# Reading replacements in a minibinder against ribonuclease VapC

The target is ribonuclease VapC from a Deltaproteobacteria bacterium.

Target sequence: MLRAPFARRVGADAVVDASVWVSRLVPSDVNHKATVDWFERRGEEGSLLVAPAVMRPEVSGAIARRTRDRKLARRAIERLLRLSTLRIVTVDWRLAEHAASLAADLRLRGADATYVAVADRLHLPLVTWDREQRERAKEAVRTVTAT

Starting binder sequence: MRFPFDKDDQKEFLRLLRELAELVRRGEDGSPRAREIIAALRAIMRRNGFLDGDAEDADEFIEIFLRRLLAQ

The two are predicted to dock like this:
């Protein structure tokens, strides 16, 4: 059975890069306010937010480094994973193979390419604050910021 | 909407998604036919190497594709 109610509006479903999750969870992040506002609008729409499983260690590590508080990082990830509109995609051999191809073709870092691969597979835009990721990925997927 | 599937499987996948969308619109997404369609969609994804057989991811993908069709 499908898990989420169908969107009230034309789809704003998206793959969300680690940079956007971190920006949401770290109040001192320069993009924090814009990201919070973006998430509020997506929540009002009932939009699904998608990420590969590698998002978990990426975000957890980034929060721990930014705040120097490993318990805070752990709690933040736990709360994030309870978000009813979040969908986590496993990083299986097929996804890893696709991501490896994109990483080589687009000269992306491995984790960055995994997000692009998910976005490509699902025909969804990639939302990211990382300019380099956007510039290199735009030939494969639509890329936008959380604005 | 295109998939890295064999040509006949791509046509069948889209046809089944459209049928499922209609069942959802009629409130029949719990029907035996809807269950048959979901199983067939999963089988197409597996035989085309789209997923490694993780049934939970297959359902998430179907949900997302279906939402795109229903929003049209």
């Amino acid at each position: 059975m499908l898990r989420a109610p169908f969107a009230r509006r034309v789809g704003a479903d998206a793959v969300v890069d680690a940079s956007v999750w971190v920006s949401r969870l770290v109040p001192s992040d320069v993009n924090h306010k814009a990201t919070v506002d973006w998430f509020e609008r997506r929540g009002e729409e009932g939009s699904l937010l998608v990420a590969p499983a590698v998002m978990r260690p990426e975000v957890s590590g980034a929060i721990a480094r930014r705040t120097r508080d490993r318990k805070l990082a752990r709690r933040a990830i736990e709360r994030l994973l309870r978000l009813s509109t979040l969908r986590i995609v496993t990083v299986d051999w097929r996804l890893a193979e696709h991501a490896a191809s994109l990483a080589a073709d687009l000269r992306l870092r491995g984790a960055d390419a995994t997000y692009v691969a998910v976005a490509d597979r699902l025909h969804l835009p990639l939302v990211t604050w990382d300019r380099e990721q956007r510039e290199r990925a735009k030939e494969a997927v639509r890329t936008v910021t959380a604005t | 909407m295109r998939f890295p599937f064999d040509k006949d499987d791509q046509k069948e996948f889209l046809r089944l998604l459209r049928e499922l969308a209609e069942l959802v619109r009629r409130g029949e997404d719990g029907s035996p036919r809807a269950r048959e369609i979901i199983a067939a969609l999963r089988a197409i994804m597996r035989r085309n190497g789209f997923l490694d057989g993780d049934a939970e991811d297959a359902d998430e993908f179907i949900e997302i594709f279906l939402r795109r069709l229903l929003a049209q």

All structures and effects on binding described here come from computation, not from experiment.

## Mutant 1: p.Gly30Trp/p.Leu51Gln

What does p.Gly30Trp/p.Leu51Gln do to binding?

Prediction: It weakens binding sharply relative to the parent, the best design so far.

Both binder positions lie in loops. Gly30 has no lasting target contact, and Leu51 only grazes the target's Asp92 and Arg94. The mutant cannot be placed reliably on the target, which these sparse contacts do not explain. The parent stays.

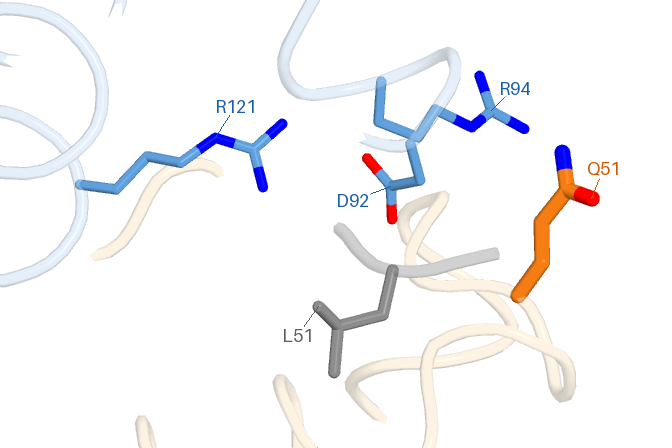
Binder p.Leu51Gln overlaid on the parent's pose near target Asp92, Arg94 and Arg121, with the old side chain gray, the new one orange and target residues blue. Dashes in these pictures mark polar contacts in a single prediction; some don't hold up in repeat predictions, and the text doesn't count them.

## Mutant 2: p.Phe50Gln/p.Arg67His

How does p.Phe50Gln/p.Arg67His look for binding?

Prediction: Very poor; binding deteriorates greatly.

The binder's loop residue Phe50 rests against target Arg121. Arg67, in binder helix 3, forms a salt bridge with target Asp13, hydrogen-bonds to the Gly46 backbone and touches Phe6 and Leu48. The mutant has no dependable pose, perhaps from losing the aromatic ring, the positive charge or both. It is dropped.

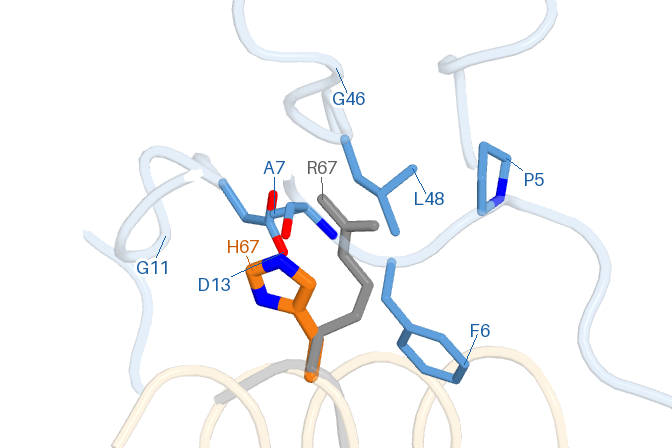
Binder p.Arg67His overlaid on the parent's pose near target Phe6, Asp13, Gly46 and Leu48.

## Mutant 3: p.Gly49Ala/p.Arg67Glu

What verdict would you give p.Gly49Ala/p.Arg67Glu for binding the target?

Prediction: Strongly unfavourable; binding goes far down.

In the parent, the loop backbone at Gly49 hydrogen-bonds to target Arg94. Alanine may restrict that loop, while Glu67 would face target Asp13 with a like charge. No reliable complex emerges to distinguish these possibilities, and neither replacement is kept.

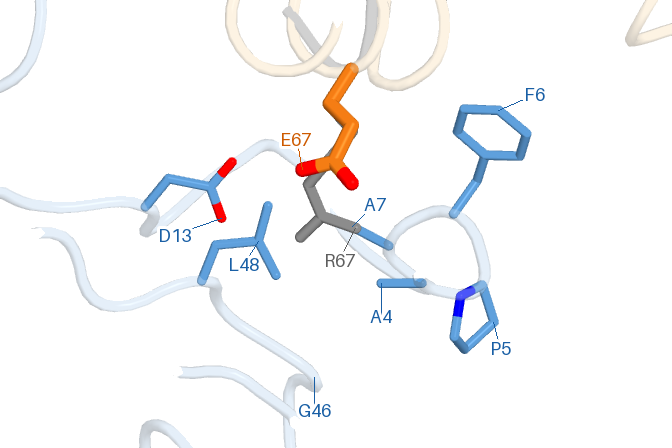
Binder p.Arg67Glu overlaid on the parent's pose near target Phe6, Asp13, Gly46 and Leu48.

## Mutant 4: p.Met1Lys/p.Leu51Ala/p.Glu63Gln

What does p.Met1Lys/p.Leu51Ala/p.Glu63Gln do to binding?

Prediction: It weakens binding greatly.

Binder Met1 touches target His123, and Leu51 is marginal. Glu63, in helix 3, lies against target Leu2 and Leu48 and pairs with Arg87. Neutral glutamine cannot make that salt bridge, which may be one reason the mutant's placement is uncertain. The parent stands.

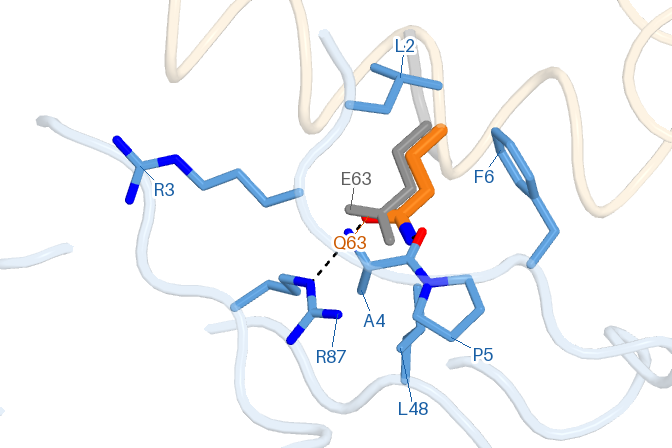
Binder p.Glu63Gln with target Leu2, Leu48 and Arg87.

## Mutant 5: p.Asp29Ser/p.Phe61Lys

How does p.Asp29Ser/p.Phe61Lys look for binding?

Prediction: Very poor; binding falls steeply.

The binder's loop residue Asp29 makes no regular contact, but Phe61 in helix 3 covers target Val89 and Leu122. A charged lysine probably suits this hydrophobic patch badly. The mutant lacks a trustworthy pose and is set aside.

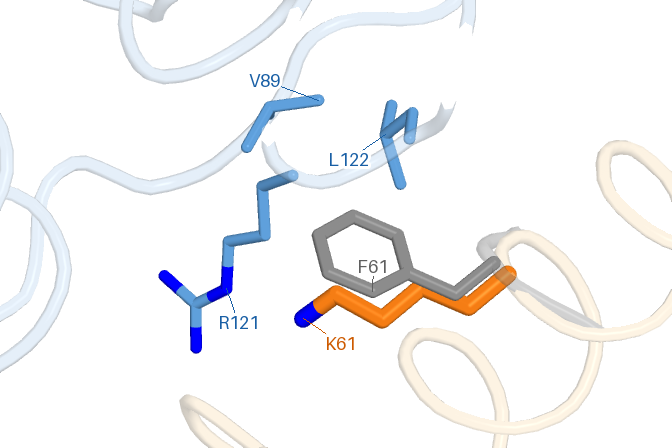
Binder p.Phe61Lys with target Val89, Arg121 and Leu122.

## Mutant 6: p.Phe3Asp/p.Asp52Gly/p.Arg68Lys

What verdict would you give p.Phe3Asp/p.Asp52Gly/p.Arg68Lys for binding the target?

Prediction: Strongly unfavourable; binding drops a long way.

Binder Phe3 brushes target His123, whose backbone accepts a hydrogen bond from binder Arg68 in helix 3. The loop residue Asp52 bonds with target Asp92, Trp93 and Arg94, though its charge sits close to the like charge of Asp92. With no dependable pose, the loss cannot be assigned to one replacement. The parent remains.

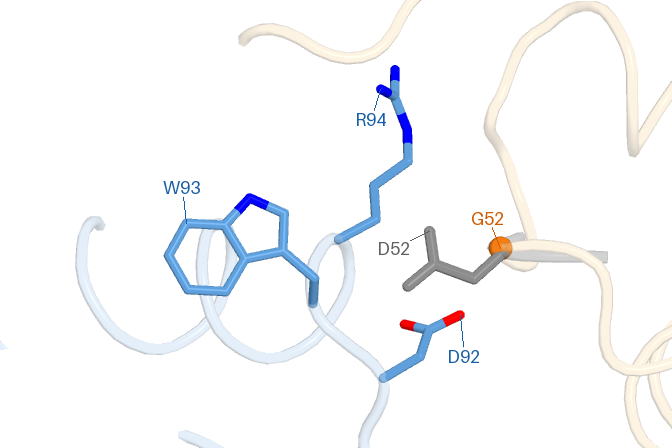
Binder p.Asp52Gly with target Asp92, Trp93 and Arg94.

## Mutant 7: p.Phe3Leu/p.Asp29Glu

What does p.Phe3Leu/p.Asp29Glu do to binding?

Prediction: It weakens binding.

Leu3, in the binder's opening loop, skims target Arg121 and His123, making about as little contact as phenylalanine does. Binder position 29 still has no steady partner. The contacts leave the decline unexplained, and the pair is dropped.

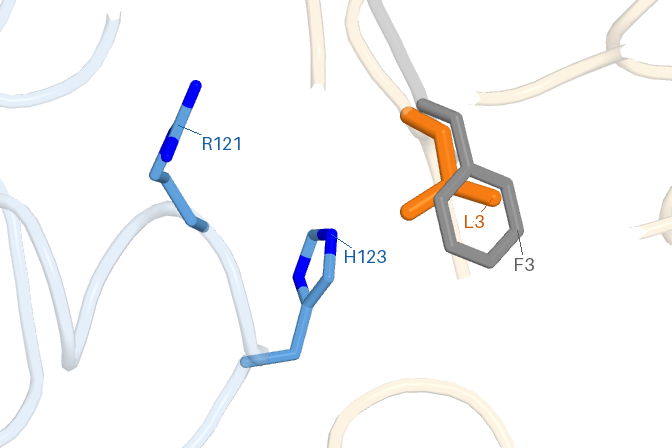
Binder p.Phe3Leu with target Arg121 and His123.

## Mutant 8: p.Phe3Val/p.Phe61Gln

How does p.Phe3Val/p.Phe61Gln look for binding?

Prediction: Very poor; binding deteriorates sharply.

No convincing complex forms. Glutamine would put a polar amide where binder Phe61 covers target Val89 and Leu122, a plausible cost, although shrinking Phe3 near target His123 may contribute. The parent is kept.

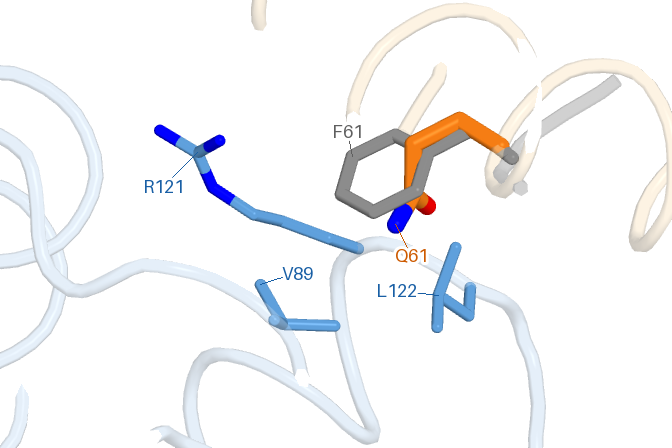
Binder p.Phe61Gln overlaid on the parent's pose near target Val89, Arg121 and Leu122.

## Mutant 9: p.Phe50Met/p.Leu51Met/p.Phe65Met

What verdict would you give p.Phe50Met/p.Leu51Met/p.Phe65Met for binding the target?

Prediction: Unfavourable; binding goes down.

Binder Met50 still touches target Arg121 but loses the backbone hydrogen bond. Met51 takes over the backbone bond to target Asp92 from binder Asp52. In helix 3, Met65 keeps target Leu122 and adds His123, while Phe61 shifts from target Val89 to Arg121. Flexible methionines may hold this arrangement less well than rigid rings. None is retained.

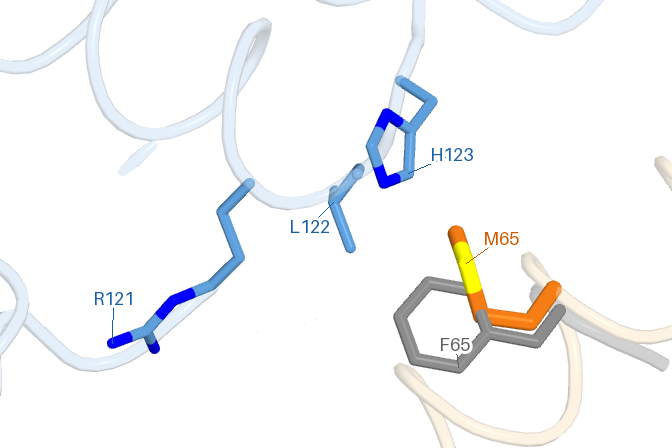
Binder p.Phe65Met with target Arg121, Leu122 and His123.

## Mutant 10: p.Asp29Gln/p.Ala71Leu

What does p.Asp29Gln/p.Ala71Leu do to binding?

Prediction: Nothing notable; binding holds about steady.

Binder position 29 remains uninvolved. At the end of helix 3, Ala71 touches target Val10, whereas leucine only skirts Arg8, Arg9 and Gly11. Binder Val24 and Leu66 leave target Phe6, and Glu60 loses its salt bridge with target Arg3, apparently at little net cost. The parent stays.

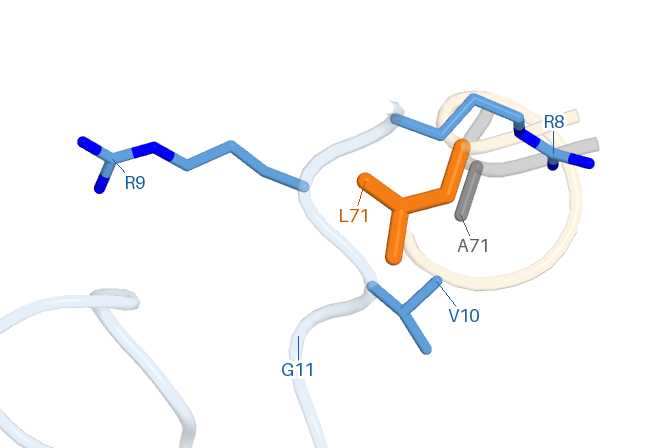
Binder p.Ala71Leu with target Arg8, Arg9, Val10 and Gly11.

## Mutant 11: p.Phe3His/p.Phe61Asn

How does p.Phe3His/p.Phe61Asn look for binding?

Prediction: Very poor; binding declines greatly.

Again the binder cannot be positioned reliably. Short, polar asparagine seems ill suited to target Val89 and Leu122, but the accompanying change at binder Phe3 prevents a clean attribution. Both are discarded.

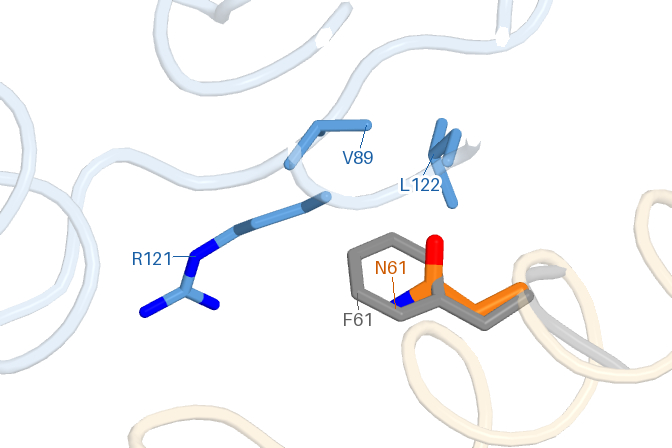
Binder p.Phe61Asn overlaid on the parent's pose near target Val89, Arg121 and Leu122.

## Mutant 12: p.Phe61Val/p.Leu70Phe

What verdict would you give p.Phe61Val/p.Leu70Phe for binding the target?

Prediction: Unfavourable; binding is reduced.

Binder Val61 keeps target Leu122 but no longer reaches Val89. Further along helix 3, Phe70 meets target Phe6 just as leucine does. The loss is milder than in the mutants with polar residues at 61, suggesting that both hydrophobicity and reach matter there. The parent stands.

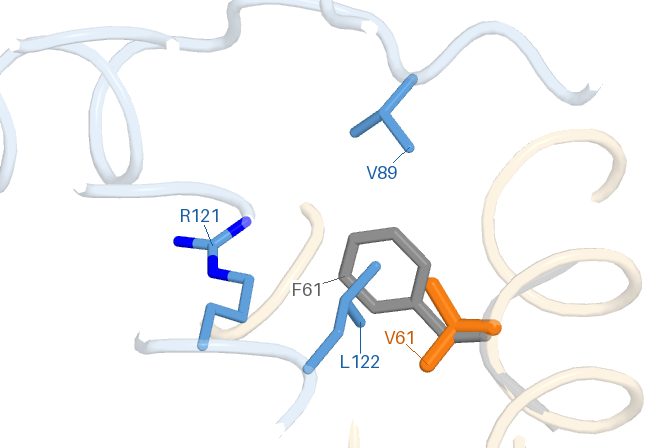
Binder p.Phe61Val with target Val89, Arg121 and Leu122.

## Mutant 13: p.Asp57Thr/p.Arg68Gln

What does p.Asp57Thr/p.Arg68Gln do to binding?

Prediction: It strengthens binding greatly.

Both positions lie in binder helix 3. Asp57 touches target Val89 and bonds to the side chain and backbone of Thr90; threonine keeps the side-chain bond. Gln68 exchanges arginine's contacts with target His123 for a hydrogen bond to the Leu122 backbone. Neutral groups may be cheaper to bury than charged ones, but the contacts alone do not explain so large a gain. This mutant becomes the parent.

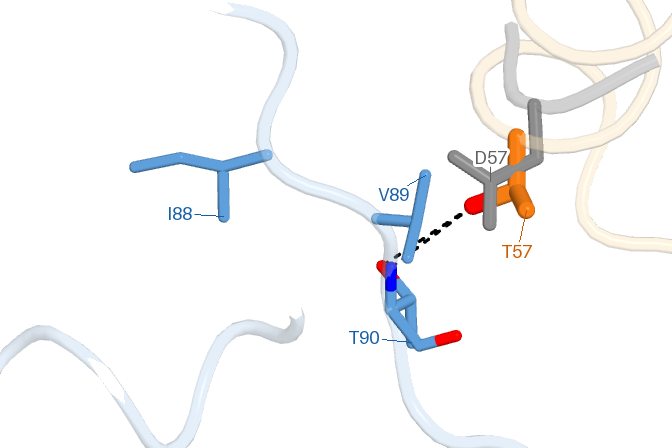
Binder p.Asp57Thr with target Ile88, Val89 and Thr90.

## Mutant 14: p.Phe50Leu/p.Phe65Met/p.Ala71Arg

How does p.Phe50Leu/p.Phe65Met/p.Ala71Arg look for binding?

Prediction: Poor; binding deteriorates against the new parent.

Binder Leu50 only grazes target Arg121, which phenylalanine leans on, while Met65 keeps Leu122. Arg71 gains contacts along target Val10, Gly11 and Ala12, and binder Pro4 and Asn48 reach target Arg94. However, binder Asp52 loses target Asp92, and Thr57 loses its bond to Thr90. The gains apparently fail to compensate, and the parent remains.

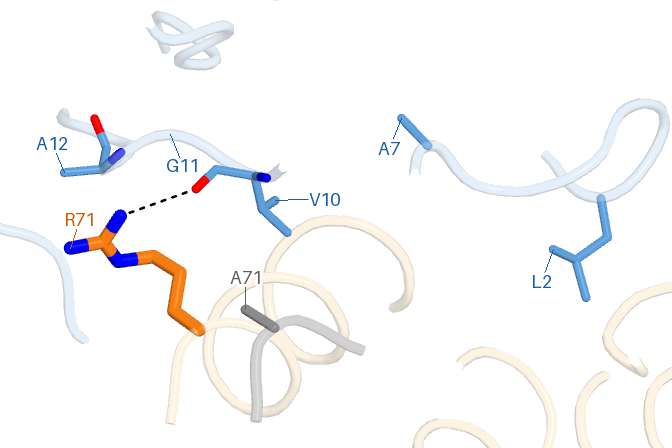
Binder p.Ala71Arg with target Val10, Gly11 and Ala12.

## Mutant 15: p.Phe50Met/p.Phe65Tyr

What verdict would you give p.Phe50Met/p.Phe65Tyr for binding the target?

Prediction: Unfavourable; binding goes down.

Binder Met50 stays against target Arg121. Tyr65 keeps Leu122, adds His123 and hydrogen-bonds to the Arg121 backbone. The backbone bond to target Asp92 moves from binder Asp52 to Leu51, as in mutant 9, hinting that the loop resettles without Phe50. Neither replacement is kept.

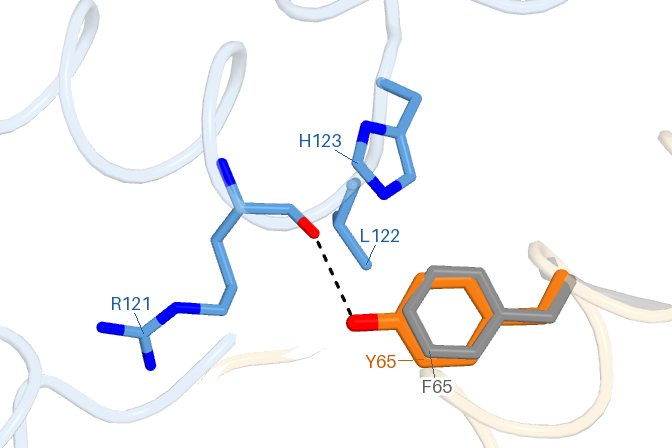
Binder p.Phe65Tyr with target Arg121, Leu122 and His123.

## Mutant 16: p.Phe61Tyr/p.Arg67His

What does p.Phe61Tyr/p.Arg67His do to binding?

Prediction: It weakens binding sharply.

Binder Tyr61 preserves the ring's contacts and adds a hydrogen bond to target Arg121. His67 hydrogen-bonds to target Arg8, Asp13 and Gly46, but the Asp13 salt bridge is gone. Binder Ile64 also loses target Leu124, and Asp52 loses Asp92. The missing charge pair or a partly buried hydroxyl could outweigh the new bonds. The parent stays.

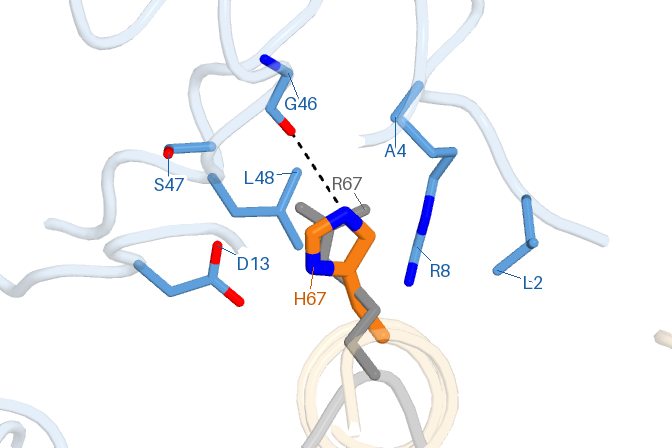
Binder p.Arg67His with target Arg8, Asp13, Gly46 and Leu48.

## Mutant 17: p.Asp54Thr/p.Ile64Phe/p.Arg67Tyr

How does p.Asp54Thr/p.Ile64Phe/p.Arg67Tyr look for binding?

Prediction: Very poor; binding falls a long way.

The parent's loop residue Asp54 hydrogen-bonds to target Thr90, and Ile64 in helix 3 nestles against target Leu122 and Leu124. Phenylalanine might crowd that space, and Tyr67 cannot form a salt bridge with target Asp13. The mutant yields no reliable pose and is dropped.

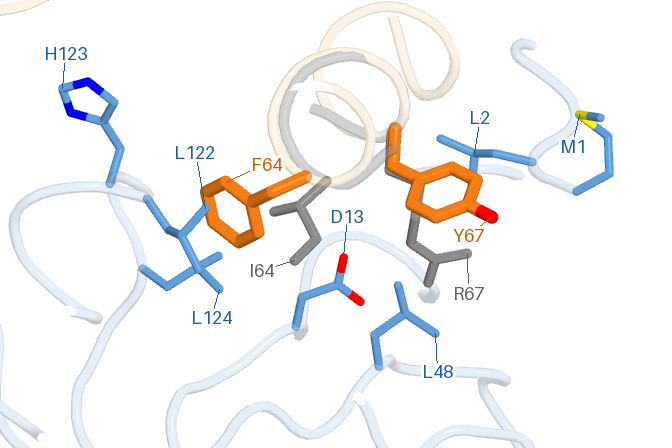
Binder p.Arg67Tyr and p.Ile64Phe overlaid on the parent's pose near target Asp13, Leu48, Leu122 and Leu124.

## Mutant 18: p.Leu51Val/p.Glu60Ile

What verdict would you give p.Leu51Val/p.Glu60Ile for binding the target?

Prediction: Favourable; binding goes up.

Binder Val51 remains marginal. In helix 3, Glu60 touches target Arg87 without a salt bridge, and isoleucine keeps that contact while reaching Val89. Binder Ile64 gains target Leu48, and Asp52 regains bonds to target Trp93 and Arg94. Wider hydrophobic coverage of the target strand is a plausible reason, though neither replacement is tested alone. Both pass into the new parent.

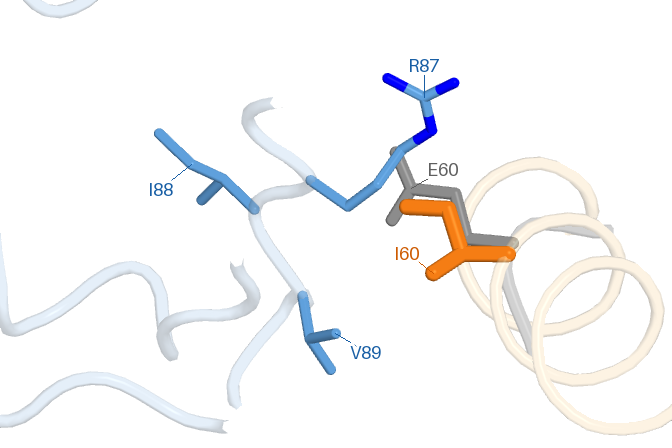
Binder p.Glu60Ile with target Arg87, Ile88 and Val89.

## Mutant 19: p.Asp52Gly/p.Ala55Pro/p.Leu69Val

What does p.Asp52Gly/p.Ala55Pro/p.Leu69Val do to binding?

Prediction: It strengthens binding.

Binder Gly52 keeps the backbone bond to target Asp92 and sheds the nearby like charge, while giving up Trp93 and Arg94. Binder Asp54 settles against target Thr90, and Arg67 leaves Val10. Pro55 and Val69 make no lasting target contact, though proline may steady the start of helix 3. Reduced repulsion could help, but Gly52 also appears in mutant 6, so its effect may depend on its partners. All three are kept.

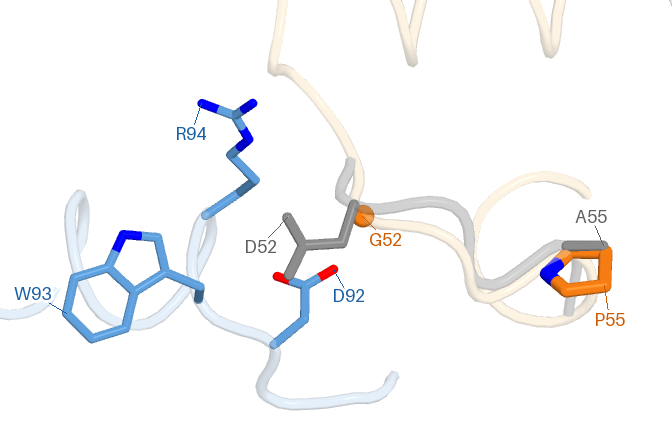
Binder p.Asp52Gly and p.Ala55Pro with target Asp92, Trp93 and Arg94.

## The resulting design

Mutant 19 is the best design overall, carrying p.Leu51Val/p.Asp52Gly/p.Ala55Pro/p.Asp57Thr/p.Glu60Ile/p.Arg68Gln/p.Leu69Val. Its interface is modelled with confidence, and its predicted binding is far better than at the start.

Final binder sequence: MRFPFDKDDQKEFLRLLRELAELVRRGEDGSPRAREIIAALRAIMRRNGFVGGDPETADIFIEIFLRQVLAQ

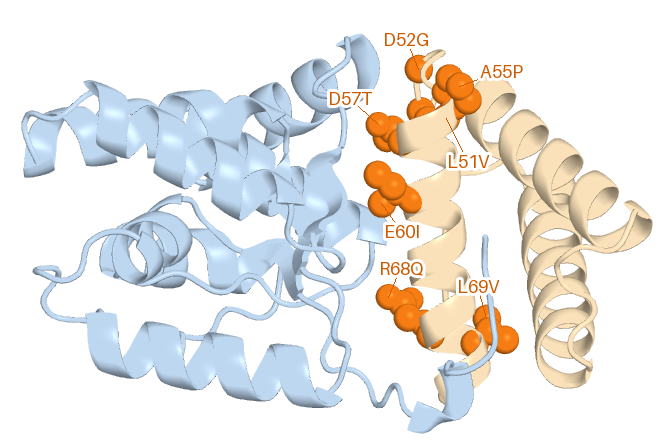
The whole final complex, with the target pale blue, the binder pale orange and side chains that differ from the start as orange spheres.

## What VapC wants from a binder

The predictions favour a hydrophobic face on binder helix 3: Ile60 against target Arg87 and Val89, Phe61 across Val89, Arg121 and Leu122, Ile64 among Leu48, Val50, Leu122 and Leu124, and Phe65 on Arg121 and Leu122. Binder Leu66 and Leu70 extend this face to target Leu2 and Phe6, and the loop's Phe50 covers target Arg121.

Around that core, they favour charge pairs from binder Glu63 to target Arg87 and from binder Arg67 to target Asp13. Neutral hydrogen bonders suit binder positions 57 and 68, facing target Thr90 and the Leu122 backbone. Beside target Asp92, a binder backbone bond appears sufficient without an acidic side chain.

The patterns to avoid are inferred from combined replacements: polar or small residues at binder position 61, loss of Arg67, and substitutes for Phe3, Phe50 or Phe65. Every mutant with such a change is predicted to bind worse, even when it gains hydrogen bonds.